User: A methionine on a helix of the target, a UrcA family protein from Rhizobiales bacterium UBA3134, lies against several residues of my nanobody. What holds the two together?

Target (possibly a single domain): MLVMCLPSVALADREKADMCAVSLQADAKRIYEEVVPSVAASTNIKRIARRQAKLLARAGKIDSANAVASTLQARTCLRLARPGR

Starting nanobody: QVQLVESGGGLVQAGDSLRLSCAASGRTSEIDSMGWFRQAPGKERERVASINVETGITDYADSVKGRFTISRDNAKRTLYLQMNTLKPEDTAVYYCAALDFGGDMYWGQGTQVTVSS

Structure prediction before any mutation:
């Protein structure tokens, strides 16, 4: 059975993820924001999140000492943006 | 189950302020975060503001930063959106939303805000 609006299923997944992300600490939130636009098209959120965290740390936008922890925190919310997980 | 009921919408002129309310009932102790979304005619629904219930940390869409304020009264289980310096571009149906710890999302039926120039 179709939901009333097909784009709203994918939009609802993103909306849940965005609500989850409100409490992320700053570095985790930056990783989330860089990755979330790509989650629907990606088969490997873990790898993309790690790659984006490395790029952000190299650019001085997140603390490299906490990059692994920040990536794991961001992934908890990123998973809600993916249909079916 | 969580029920959300919005109120406070209406027709105002540009530059006016308006305060939206969202009353939450049901299993509200299981709510992780709450927020306001809006949908203008012909556009996708967009997040406006959100708040984590436990920590009070807030987040805003760039288009409303400095003009809108989200807040919550824990005792009354009521979410608010104070909307200042309203613009015609803010015209939309505004929806209250809640995300529970189980990952389920609940929506109100929406309240219309119309800003005339």
């Amino acid at each position: 059975m179709l939901v009333m609006c097909l784009p709203s299923v994918a939009l609802a997944d993103r909306e849940k993820a965005d609500m989850c992300a409100v409490s992320l600490q700053a570095d985790a939130k930056r990783i989330y924001e860089e990755v979330v636009p790509s989650v629907a098209a990606s088969t490997n959120i873990k790898r993309i999140a790690r790659r984006q965290a490395k790029l952000l740390a190299r650019a001085g936008k997140i603390d490299s000492a906490n990059a692994v922890a920040s990536t794991l925190q961001a992934r908890t919310c990123l998973r809600l943006a993916r249909p079916g997980r | 189950q969580v029920q959300l009921v919005e109120s406070g919408g209406g027709l105002v002129q540009a530059g006016d302020s308006l305060r939206l309310s969202c009353a939450a009932s049901g299993r509200t102790s299981e709510i992780d975060s709450m927020g306001w979304f809006r949908q203008a005619p012909g556009k996708e629904r967009e997040r406006v503001a959100s708040i984590n219930v436990e920590t009070g940390i807030t987040d805003y869409a760039d288009s409303v930063k400095g003009r809108f304020t989200i807040s919550r009264d824990n005792a009354k289980r009521t979410l608010y959106l104070q909307m200042n310096t309203l613009k015609p571009e803010d015209t939309a149906v505004y929806y209250c939303a809640a995300l529970d710890f189980g990952g389920d999302m609940y929506w109100g039926q929406g309240t219309q805000v119309t800003v005339s120039s």

Advisor: The structures, and every verdict on whether binding rises, falls or holds, are computed rather than measured. Numbering is sequential along each chain. The target's Met19 meets binder Phe37, Leu99 and Met105, and its backbone hydrogen-bonds to binder Ser33. Binder Arg45 and Asp59 form salt bridges with target Glu15 and Lys29, respectively.

User: Taking that nanobody as the parent sequence, does p.Met34Tyr weaken or strengthen binding?

Advisor: It weakens predicted binding. Met34 in CDR1 only grazes target Met19, and the variant has no reliable pose. This position usually faces the nanobody's core, so tyrosine may disturb the loop's support.

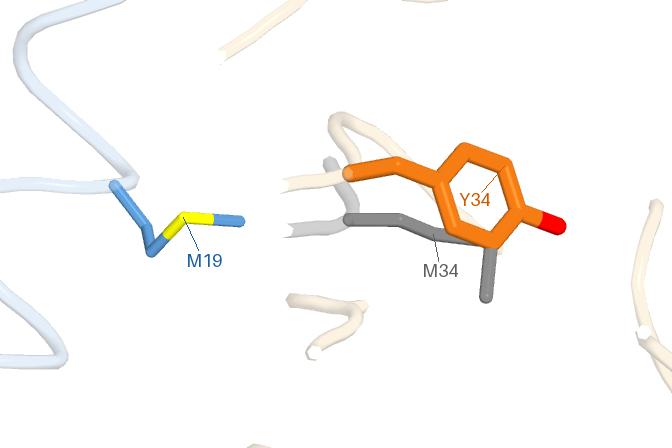
Binder p.Met34Tyr beside target Met19, with the old side chain gray, the new one orange and target residues blue. Only one of the repeated predictions is pictured each time, with dashes for its possible hydrogen bonds; the text counts only contacts that most of the models share.

User: Does p.Gly35Leu + p.Thr58Arg undermine what the parent sequence does well?

Advisor: Yes, severely, in the prediction. Gly35 in CDR1 and Thr58 in CDR2 lightly brush target Met19 and Val22, respectively, and the variant finds no convincing placement. Leucine may crowd Met19, but either substitution could be responsible.

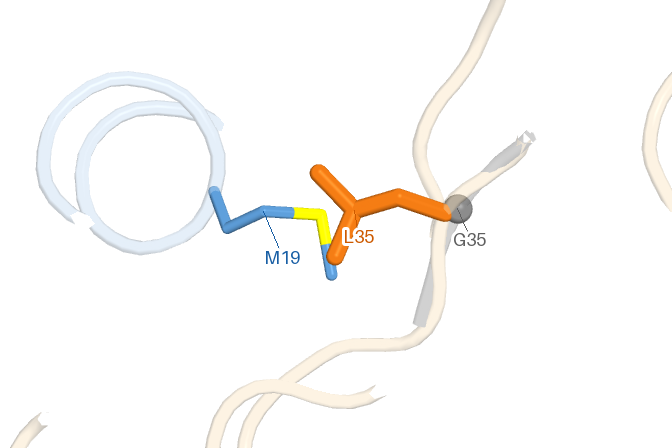
p.Gly35Leu near target Met19, overlaid on the parent's pose.

User: Should I expect p.Gly103Glu + p.Met105Glu to leave binding intact, or change it?

Advisor: Expect a large change for the worse. In CDR3, Gly103's backbone hydrogen-bonds to target Lys16, while Met105 rests against target Glu15, Lys16 and Met19. No dependable pose remains. Lost hydrophobic packing and repulsion from Glu15 are plausible, though the substitutions' effects are inseparable here.

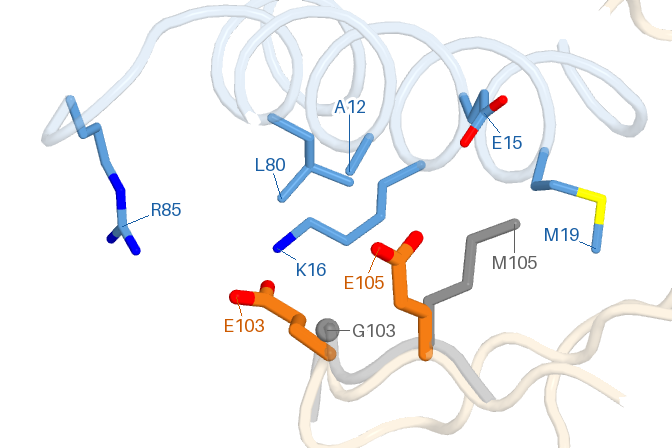
p.Gly103Glu + p.Met105Glu overlaid on the parent's pose, near target Glu15, Lys16, Met19 and Leu80.

User: Does p.Gly103Arg weaken or strengthen binding?

Advisor: It greatly strengthens predicted binding. Arg103 keeps the backbone hydrogen bond to target Lys16 and reaches target Leu80, probably using its long aliphatic stem to cover surface that glycine cannot. This variant becomes the parent sequence.

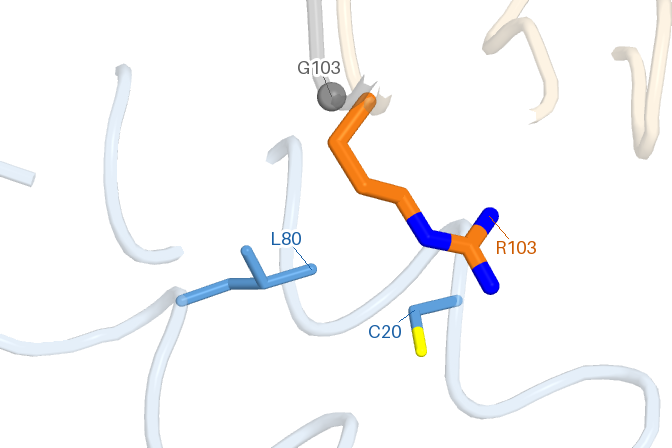
p.Gly103Arg with target Cys20 and Leu80.

User: Does p.Asn52Phe undermine the new parent sequence?

Advisor: No, it keeps pace in the prediction. This CDR2 position trades a hydrogen bond to target Ser23 for ring contact with Val22 and Ser23, apparently an even exchange. The parent sequence keeps Asn52.

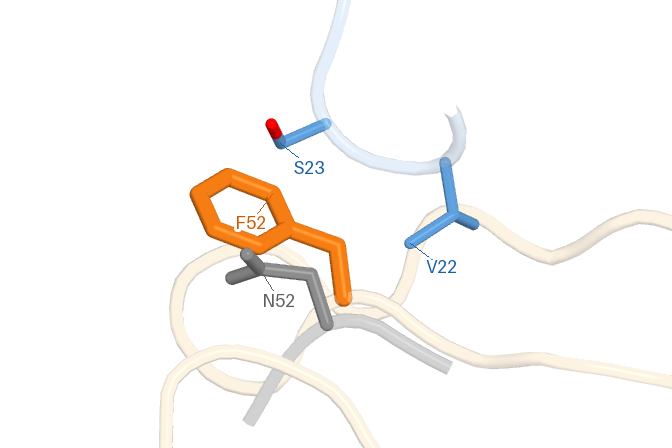
p.Asn52Phe with target Val22 and Ser23.

User: Should I expect p.Asp32Asn + p.Ser50Tyr to leave binding intact?

Advisor: No, expect it to fall sharply. Asp32 in CDR1 skims target Ser23, and Ser50 in CDR2 sits against target Val22. The variant cannot be placed reliably. Tyrosine may be too bulky for serine's space, but it isn't tested alone.

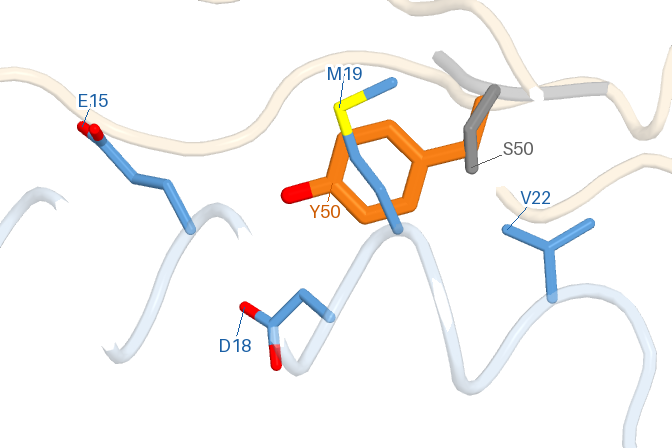
p.Ser50Tyr with target Glu15, Asp18, Met19 and Val22.

User: Is binding weaker or stronger with p.Arg103Gln?

Advisor: Weaker, as modelled. Glutamine retains both the backbone bond to target Lys16 and the Leu80 contact, so the contacts don't explain the drop. Arginine's extra length or positive charge may matter.

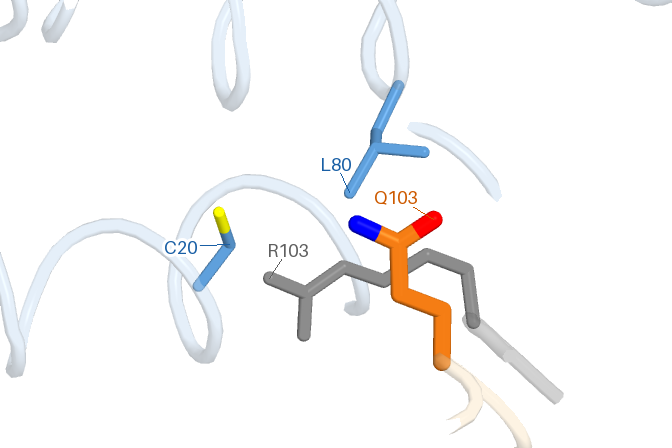
p.Arg103Gln with target Cys20 and Leu80.

User: Does p.Arg103Ile undermine the parent sequence?

Advisor: Yes, it is predicted to do so heavily. The backbone bond to target Lys16 survives, but the Leu80 contact disappears. Short, branched isoleucine apparently lacks the reach, so hydrophobicity alone seems insufficient.

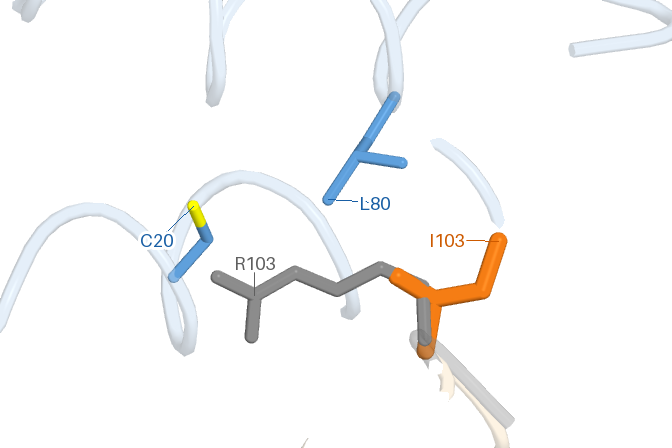
p.Arg103Ile with target Cys20 and Leu80.

User: Should I expect p.Asp59Asn to preserve binding or change it?

Advisor: Expect a change for the worse. Asp59 in CDR2 lies against target Lys29 and forms a salt bridge with it, whereas neutral asparagine only grazes Lys29 and Val22. The side chains are similar in size, which points to the lost charge.

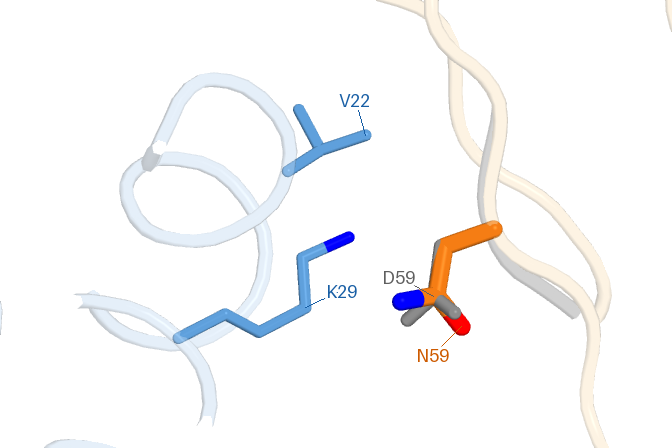
p.Asp59Asn with target Val22 and Lys29.

User: Does p.Asn52Asp + p.Arg103Gly weaken or strengthen binding?

Advisor: It weakens predicted binding greatly. The parent's Asn52 hydrogen-bonds to target Ser23, and its Arg103 engages target Lys16 and Leu80, but the variant has no trustworthy pose. Restoring glycine presumably surrenders the earlier gain, while aspartate's share is unknown.

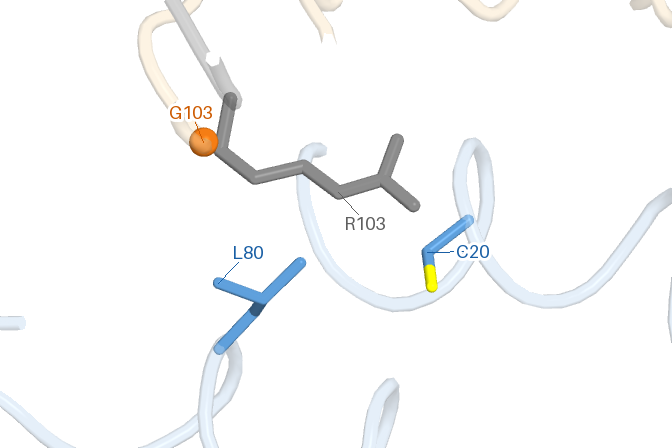
p.Arg103Gly with target Cys20 and Leu80.

User: Does p.Met105Arg undermine what the parent sequence does well?

Advisor: Yes, badly, by the prediction. Met105's fit against target Glu15, Lys16 and Met19 gives way to an uncertain pose, even though arginine could in principle pair with Glu15. With the earlier glutamate variant, this suggests a spot better suited to an uncharged, hydrophobic side chain.

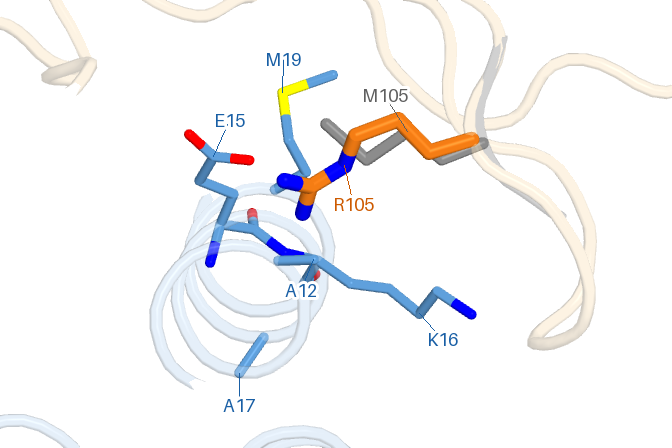
p.Met105Arg overlaid on the parent's pose, near target Glu15, Lys16 and Met19.

User: Should I expect p.Ser33Phe + p.Thr58Asp to leave binding intact, or change it?

Advisor: Expect it to become much worse. Ser33 in CDR1 hydrogen-bonds to the backbone of target Met19, while Thr58 has only marginal contact with target Val22. No credible pose emerges. Phenylalanine has no hydroxyl to offer and needs more room, though Asp58 may contribute too.

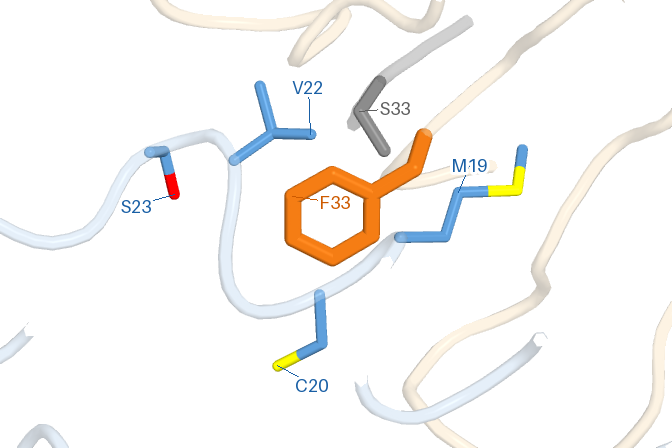
p.Ser33Phe with target Met19, Cys20, Val22 and Ser23.

User: Does p.Ile57Arg weaken or strengthen binding?

Advisor: It strengthens predicted binding. Ile57 in CDR2 hardly reaches target Val22, whereas arginine lies against Leu24 in the adjoining target loop. Its length probably extends the interface. This variant is the new parent sequence.

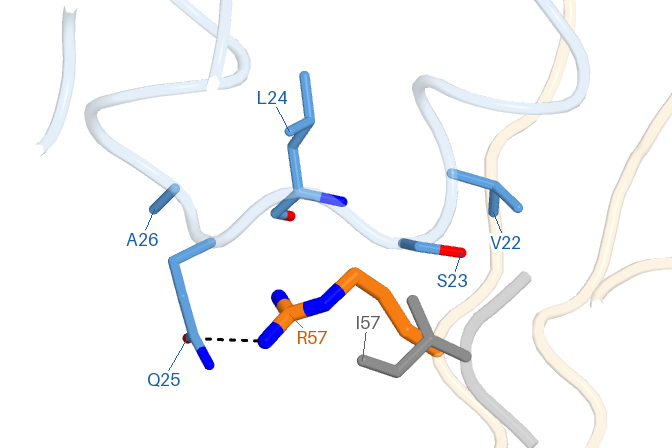
p.Ile57Arg with target Val22, Ser23, Leu24, Gln25 and Ala26.

User: Does p.Gly35Arg undermine that parent sequence?

Advisor: Yes, the predicted loss is large. Glycine's faint contact with target Met19 is replaced by no reliable pose at all. Like the earlier variant containing leucine here, this suggests little room for a large side chain.

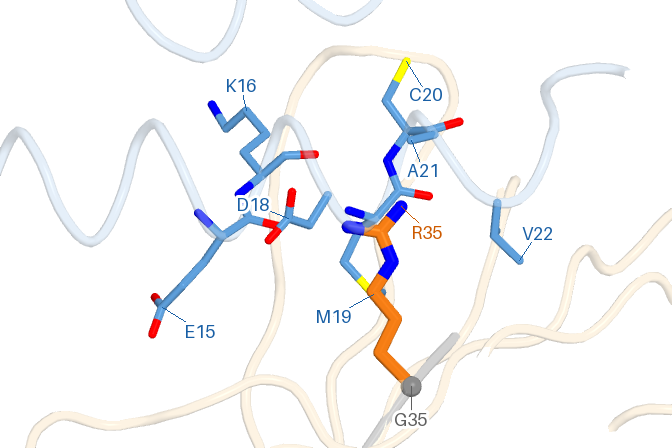
p.Gly35Arg overlaid on the parent's pose, near target Glu15, Asp18, Met19 and Val22.

User: Should I expect p.Phe101Tyr to change binding?

Advisor: No, expect it to stay about the same. Neither ring makes lasting target contact from this CDR3 position, so the added hydroxyl probably has nothing to engage. The parent sequence keeps Phe101.

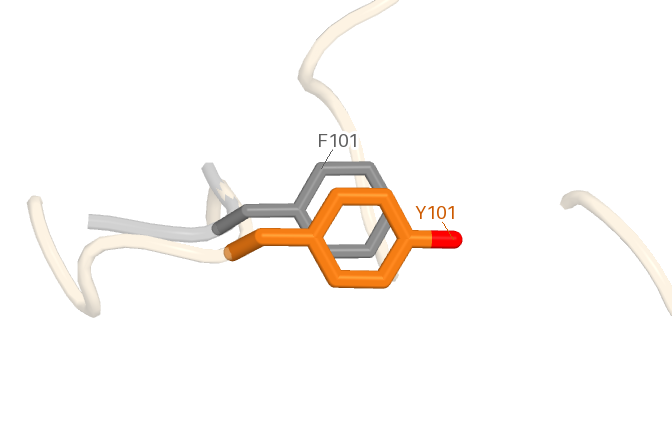
p.Phe101Tyr, with no target residue close enough to draw.

User: Does p.Asp32Phe + p.Asn52Phe weaken or strengthen binding?

Advisor: It strengthens binding in the model. Where Asp32 only skims target Ser23, Phe32 settles against Cys20 and Ser23. Phe52 gives up the hydrogen bond to Ser23 but covers it and Val22. Since p.Asn52Phe alone is neutral in an earlier parent, the gain may come from Phe32 or from the rings together. Both enter the parent sequence.

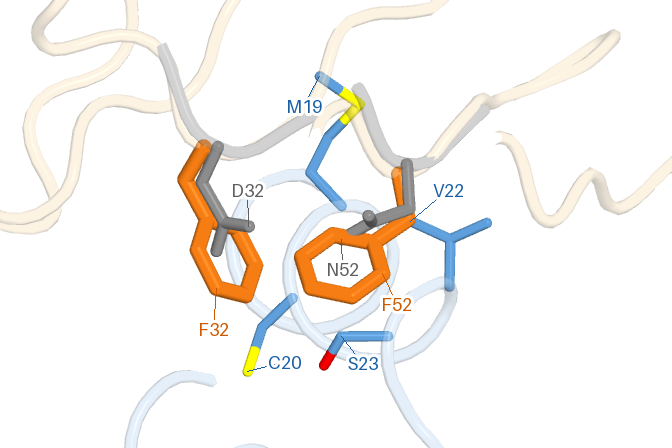
p.Asp32Phe + p.Asn52Phe with target Met19, Cys20, Val22 and Ser23.

User: Does p.Ser33Asp + p.Arg57Gly undermine the parent sequence?

Advisor: Yes, strongly, as computed, leaving the pose unresolved. In this parent, Ser33 hydrogen-bonds to the backbone of target Met19, while Arg57 bonds to the backbone of target Ser23 and leans on Gln25. Aspartate normally cannot donate a side-chain hydrogen bond and glycine has no reach, so either loss could matter.

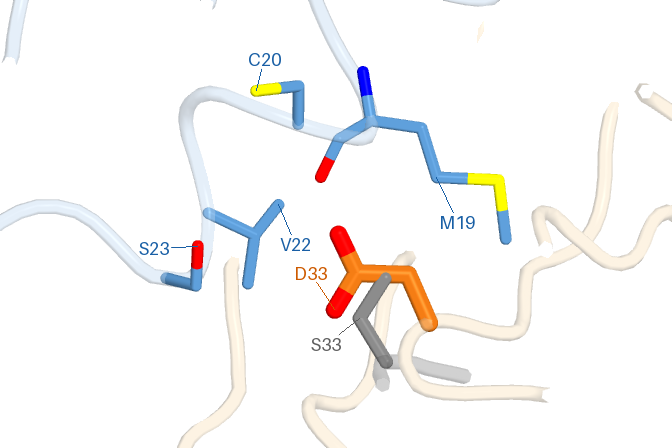
p.Ser33Asp with target Met19, Cys20, Val22 and Ser23.

User: Should I expect p.Arg103Lys to leave binding intact, or change it?

Advisor: Expect it to stay intact. Lysine keeps the backbone bond to target Lys16 and the Leu80 contact, supporting the idea that a long, positive side chain suits this position. Arg103 stays in the parent sequence.

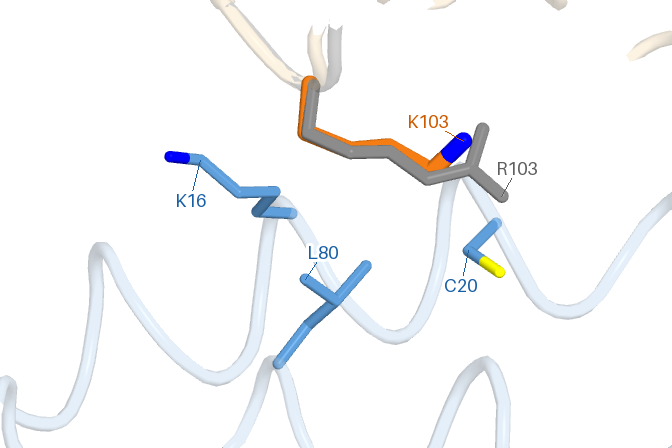
p.Arg103Lys with target Lys16, Cys20 and Leu80.

User: Which design comes out best overall?

Advisor: The one carrying p.Asp32Phe + p.Asn52Phe + p.Ile57Arg + p.Gly103Arg. It is predicted to bind far better than the starting nanobody, with a confidently modelled interface.

Final sequence: QVQLVESGGGLVQAGDSLRLSCAASGRTSEIFSMGWFRQAPGKERERVASIFVETGRTDYADSVKGRFTISRDNAKRTLYLQMNTLKPEDTAVYYCAALDFGRDMYWGQGTQVTVSS

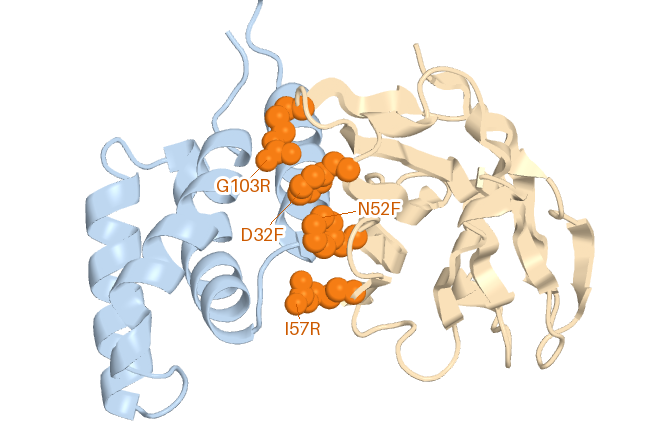
The final complex, with the target pale blue, the binder pale orange and side chains that differ from the start as orange spheres.

User: What does this target want from a binder?

Advisor: The predictions favor hydrophobic cover for target Met19 from binder Phe37, Leu99 and Met105, with small Ser33 bonding to its backbone. Binder Arg45 and Trp107 meet target Glu15, although they, Phe37 and Leu99 are never varied. An acidic residue at binder position 59 suits target Lys29, despite the like charge of nearby target Glu33.

Around that core, they favor arginine or lysine at binder position 103 to reach target Leu80, arginine at 57 to reach the target loop, and phenylalanines together at 32 and 52 over target Cys20, Val22 and Ser23.

They disfavor tyrosine at binder position 34, bulk at 35, charge at 105, neutralizing 59, and shorter, uncharged residues at 103. Replacing the small serines at 33 and 50 also looks risky, though that evidence comes only from paired substitutions.